User: Which surface does this 86-residue minibinder cover on its target, the ribosomal protein L7Ae/L30e/S12e/Gadd45 domain-containing protein from a Tissierellia bacterium?

Target: MNSGEVWKTKVLSLLGFAAKSGNLVTGSFAVDRALKEGSIDLLLFSEETSKKTIASFLHQRDLPSAVLTDSATMSKLTGVSNRHVFAVKRGKLAEAMIKEISRR

Starting binder: QSWFEFLANQNYSLSDLIELAQDIQEVVDEQIEKARRRRRRRGGGEEEEEEEEERIRRMYTSGLQSLFLQILEQEERRRRRRRRRR

In silico complex, binder last:
Amino acid sequence: MNSGEVWKTKVLSLLGFAAKSGNLVTGSFAVDRALKEGSIDLLLFSEETSKKTIASFLHQRDLPSAVLTDSATMSKLTGVSNRHVFAVKRGKLAEAMIKEISRR
Amino acid sequence: QSWFEFLANQNYSLSDLIELAQDIQEVVDEQIEKARRRRRRRGGGEEEEEEEEERIRRMYTSGLQSLFLQILEQEERRRRRRRRRR
Repeated sequence: MNSGEVWKTKVLSLLGFAAKSGNLVTGSFAVDRALKEGSIDLLLFSEETSKKTIASFLHQRDLPSAVLTDSATMSKLTGVSNRHVFAVKRGKLAEAMIKEISRR
Repeated sequence: QSWFEFLANQNYSLSDLIELAQDIQEVVDEQIEKARRRRRRRGGGEEEEEEEEERIRRMYTSGLQSLFLQILEQEERRRRRRRRRR
């Protein structure tokens, strides 16, 4: 109960940092391109994202993933508008976020 | 900005904030090492390397400052609440 809250708030904190540090790709089209390039280690989705959409991205690459919170919150944290699909580039930041997601 | 507000509104323990700061520091170290690898391959000058590394450090320092400011604000609010009762 409390641990589920902690993992999500830590991932959201790191999501905002991912945007500031240039480690984040936002939006379905850009994420699709980045997955084809093979530089993505983590996929993140808003609560509004359909299971069909999530499955289509994971079929492209079977990566760690999580559904975090509403799109408005995720978009505001990352300095964009109306985004549902996010991807974290390969590296230490993705590793830290995956670690927190594993504590769900 | 909205990221700083998000951090300030979370119910993080001190140990959680320290862990987040350590995670951010590892990202900074990684970015610096990547910049050094690019310079070795390209043969760039030492002055340009030092400026790039400092820019990377400044870019990530604001995130660390935000985490530490949140710690201080949480402790100040707890102290004010205790004083009100006694």

Reply: It covers a mostly helical face, where target L12, L14, F17, L77 and L93 offer hydrophobic surface beside the positively charged K10, K20, K92, K99 and R103. All structures and binding changes here are predicted, not measured. Each candidate modifies the baseline, the best design so far.

User: What do binder substitutions W3Q and D16F do?

Reply: W3 lies against target G16, F17, K20 and L77 and hydrogen-bonds to the S13 backbone, while D16 forms a salt bridge with target K10. This candidate ranks far worse. Q3 makes no lasting contact, and F16 meets target T9 and K10. Losing either the broad indole ring or the charge pair could be responsible.

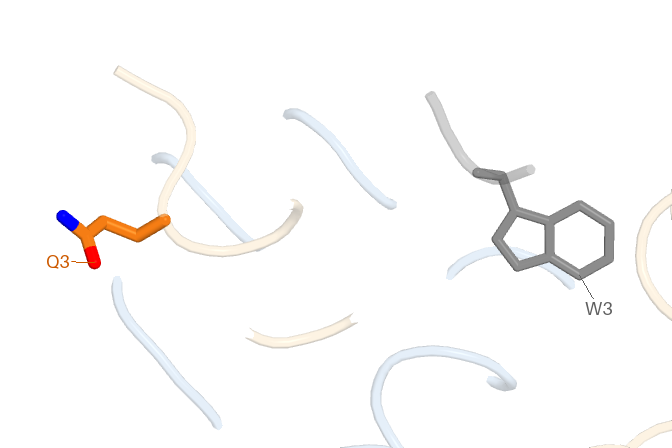
Binder W3Q, with the old side chain gray and the new orange; target residues, wherever close-ups include them, are blue. In every panel, a dashed line is a polar contact in that particular model; only those that persist from model to model count as bonds in the text.

User: And F6I with M59Q?

Reply: F6 rests on target L12, S13 and L77; M59 grazes target K20 and S21. Predicted binding is far weaker, and the binder has no reliable placement. Isoleucine may not fill the ring's space, though neither substitution is isolated.

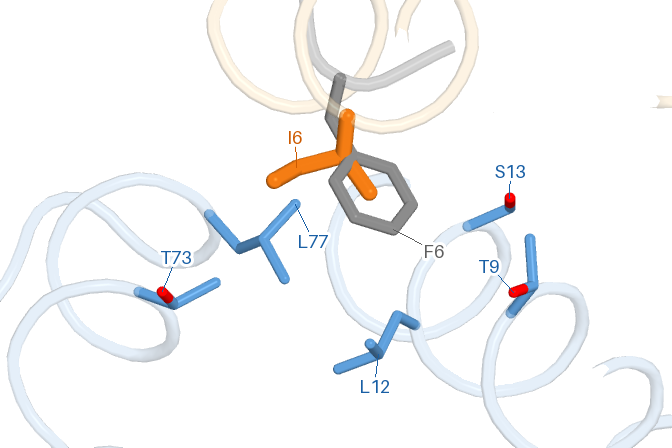
Binder F6I beside target T9, L12, S13, T73 and L77.

User: What about W3V and Y12T?

Reply: W3 spans target G16, F17, K20 and L77. Y12 lies on target T9 and K10, hydrogen-bonding to their backbone and to S13. The candidate ranks worse. V3 reaches only target S13 and G16, and T12 just brushes T9, suggesting that these small side chains cover too little surface.

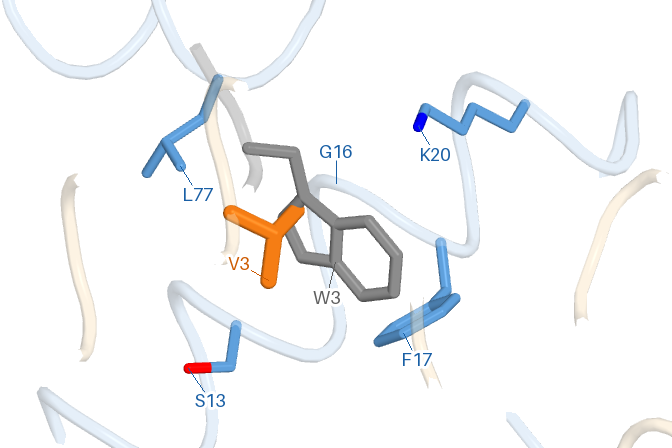
Binder W3V with target S13, G16, F17, K20 and L77.

User: How do V27A, V28I and Q31M fare?

Reply: V27 touches target F17, K92 and L93, V28 has no stable contact, and Q31 skims target S21 and N23. The trio is predicted to improve binding and becomes the baseline. A27 keeps target L93, I28 reaches F17, and M31 settles against S21. Redistributing nonpolar bulk along the second helix probably improves the fit.

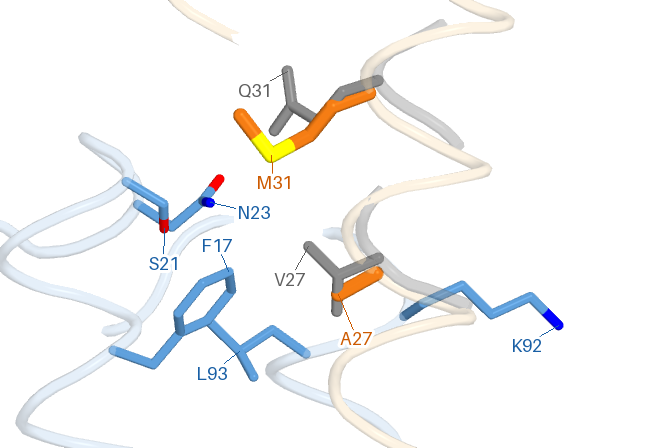
Binder V27A and Q31M near target F17, S21, N23, K92 and L93.

User: What happens with Q1M and S66L?

Reply: Q1 grazes target K20, and S66 has no steady partner. Predicted binding is essentially unchanged, so the baseline stays. Binder M1 only brushes target K76 and L77, and L66 remains unengaged, so presumably little extra surface is buried.

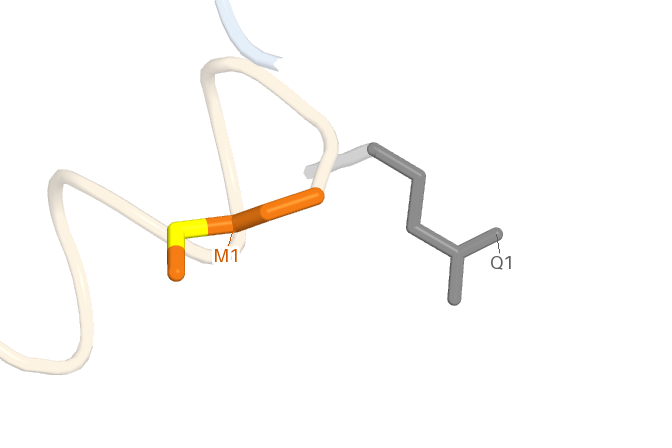
The binder's Q1M substitution.

User: And L7N with E30M?

Reply: L7 lightly touches target S13. E30 sits against target G91 and K92, hydrogen-bonding to the K92 backbone. The pair is predicted to impair binding severely. No dependable complex emerges, so blaming the removal of that polar group is only a guess.

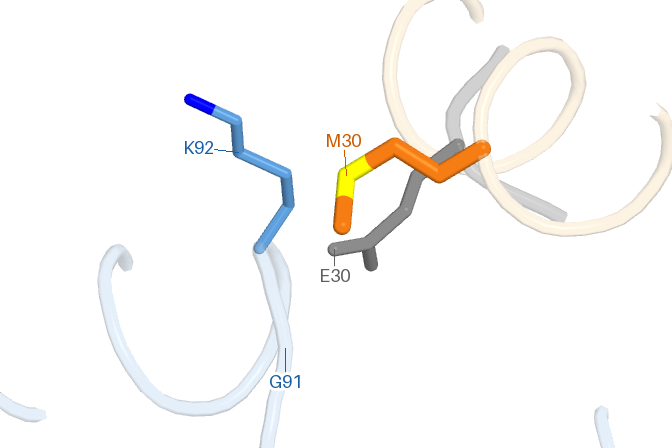
Binder E30M beside target G91 and K92.

User: What do L7I and Y12F do?

Reply: L7 grazes target S13, while Y12 hydrogen-bonds to target T9, K10 and S13. This candidate ranks better and is carried forward. I7 now rests against target S13, and F12 stays on T9 and K10 without the hydrogen bonds. The ring seems to matter more than the hydroxyl, although either substitution could supply the gain.

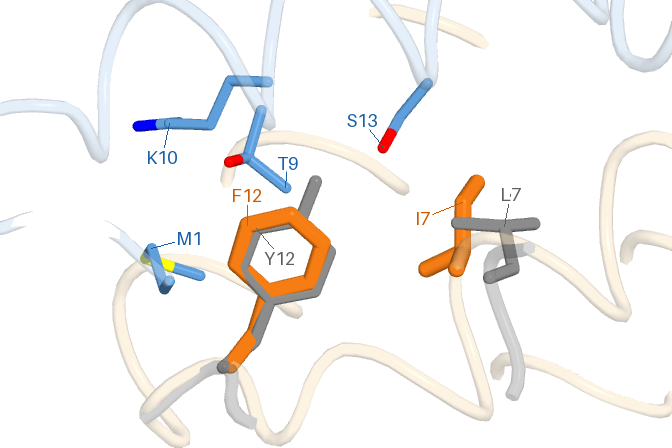
Binder Y12F and L7I with target M1, T9, K10 and S13.

User: How about F12Q, I24L and A27D?

Reply: F12 covers target T9 and K10, I24 meets target L14 and F17, and A27 touches target L93. Predicted binding is much weaker, with no trustworthy arrangement. Removing a ring and putting a charge beside hydrophobic surface are both plausible costs.

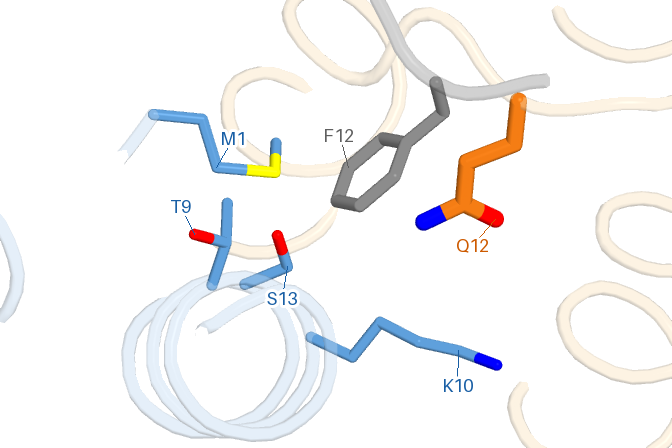
Binder F12Q near target M1, T9, K10 and S13.

User: And M59E, Y60L and E76R?

Reply: M59 skims target K20 and S21, Y60 lies on target F17 and S21, and E76 has no lasting contact. Together they are predicted to boost binding, giving a new baseline. L60 contacts target F17, K20 and S21, and binder A27 gains F17. Neither E59 nor R76 engages steadily. Leucine may fit more snugly, but the charge changes could also contribute.

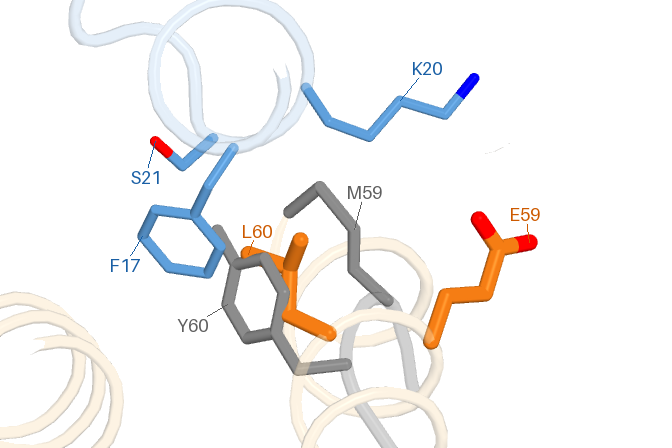
Binder Y60L and M59E with target F17, K20 and S21.

User: What comes of I7L, L20G and E26D?

Reply: I7 touches target S13, L20 sits on target K10 and L14, and E26 grazes target K92. The result ranks far worse. L7 and D26 keep similar contacts, but G20 has no steady one, and packing thins elsewhere. Glycine probably leaves a gap and loosens the helix.

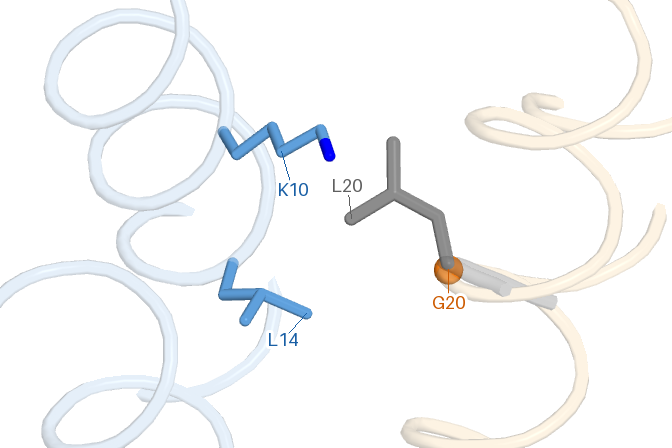
Binder L20G beside target K10 and L14.

User: What about I7Q, E19Y and L60W?

Reply: I7 meets target S13, E19 forms salt bridges with target K10, K99 and R103, and L60 covers target F17, K20 and S21. These substitutions are predicted to diminish binding sharply. The binder cannot be placed reliably; lost charge pairing or crowding by tryptophan might be why.

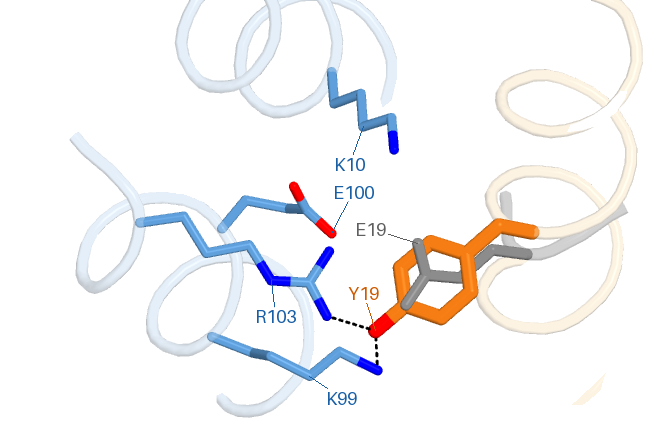
Binder E19Y among target K10, K99, E100 and R103.

User: And F6W, E26A and L60F?

Reply: F6 rests on target L12, S13 and L77, E26 brushes target K92, and L60 touches target F17, K20 and S21. The candidate ranks far worse. The binder shifts: W6 lands on target S21, K92 and L93, F60 grazes T9 and S13, and A26 is unengaged. The larger side chains may not fit the original arrangement.

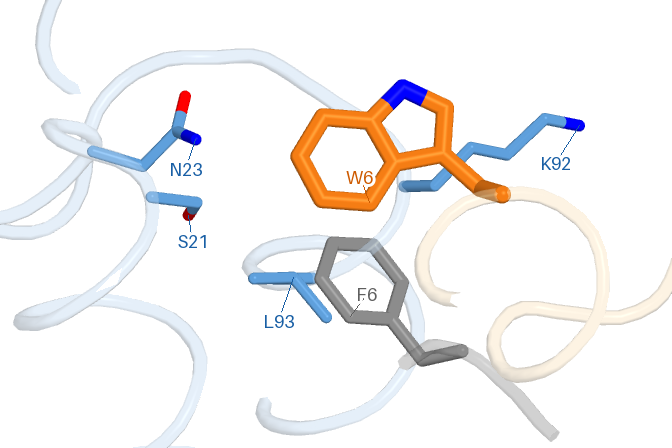
Binder F6W with target S21, N23, K92 and L93.

User: How do L20F and E30K fare?

Reply: L20 contacts target K10 and L14, and E30 holds target G91 and K92. Predicted binding is far weaker, and the geometry is uncertain. Phenylalanine could be too bulky, or lysine could repel target K92.

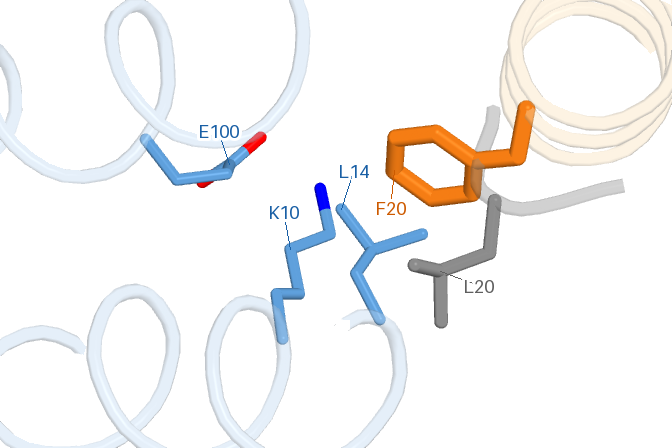
Binder L20F near target K10, L14 and E100.

User: What do F12L, L20I and I71L do?

Reply: F12 touches target M1, T9 and K10, L20 meets target K10 and L14, and I71 has no steady partner. This combination ranks much worse. L12 retains only target T9, I20 trades L14 for S13, and L71 stays unengaged. Shape appears to matter even when hydrophobic character is preserved.

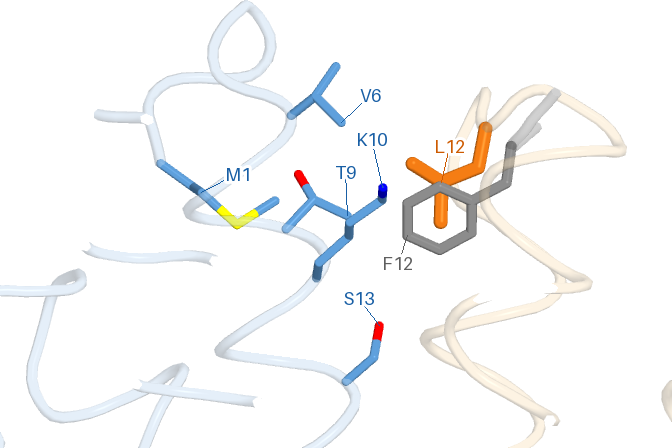
Binder F12L with target M1, V6, T9, K10 and S13.

User: And D23L with K34N?

Reply: D23 touches target A96 and pairs with K99, close to the like-charged E100; K34 skims target R90. The candidate ranks about the same and is not adopted. L23 keeps target A96, N34 has no lasting contact, and binder E19 loses its bridges to K99 and R103. Relief of repulsion may offset the lost attraction.

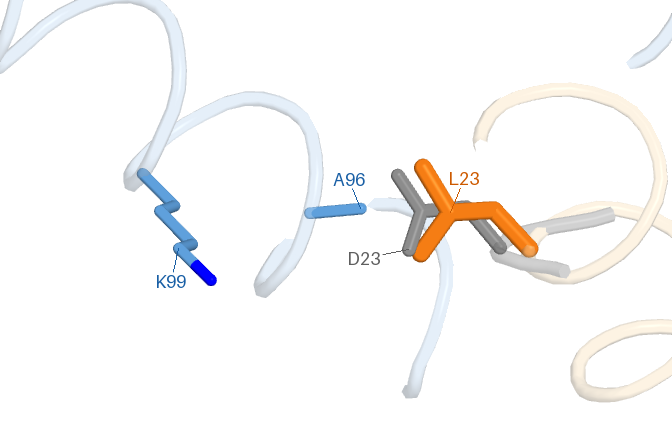
Binder D23L beside target A96 and K99.

User: What about I28V and E30Q?

Reply: I28 rests on target F17, and E30 on target G91 and K92. Predicted binding is weaker. Both replacements keep those contacts, including the backbone hydrogen bond, while binder L20 moves from target K10 to S13. The contacts do not clearly explain the decline; reduced bulk or lost charge might.

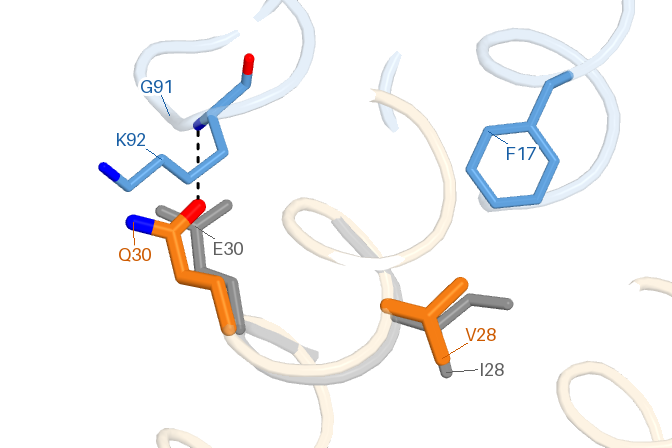
Binder E30Q and I28V with target F17, G91 and K92.

User: And L20D, E30Q and I56Y?

Reply: L20 lies on target K10 and L14, E30 meets target G91 and K92, and I56 grazes target K20. The set is predicted to impair binding greatly, leaving no credible placement. Aspartate beside hydrophobic target L14 is one likely cost.

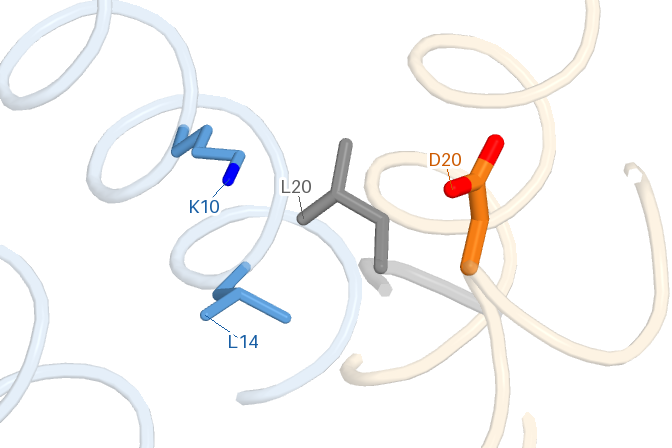
Binder L20D near target K10 and L14.

User: Which design ranks best overall?

Reply: The one carrying L7I, Y12F, V27A, V28I, Q31M, M59E, Y60L and E76R. It ranks far better than the start, with a confidently predicted interface.

Its sequence: QSWFEFIANQNFSLSDLIELAQDIQEAIDEMIEKARRRRRRRGGGEEEEEEEEERIRRELTSGLQSLFLQILEQERRRRRRRRRRR

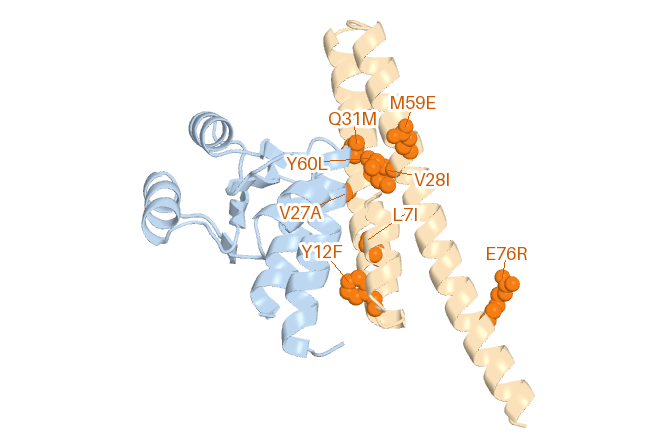
The whole final complex, with the target pale blue, the binder pale orange and substituted side chains as orange spheres.

User: What does this target want from a binder?

Reply: The substitutions come in groups, so individual preferences are inferred. The predictions favor aromatic rings at binder W3, over target G16, F17 and K20; at F6, against target L12, S13 and L77; and at F12, on target T9 and K10.

They also favor closely fitted aliphatic side chains: binder I24, A27, I28 and L60 around target F17, L20 on target L14, I7 on target S13 and M31 on target S21. Acidic binder D16, E19 and E30 complement target K10, K99, R103 and K92, whereas the charge of D23 seems dispensable.

The predictions argue against shrinking those aromatic residues, enlarging binder positions 6 and 60, replacing L20, putting a charge at 27, or removing the acids at 16, 19 and 30.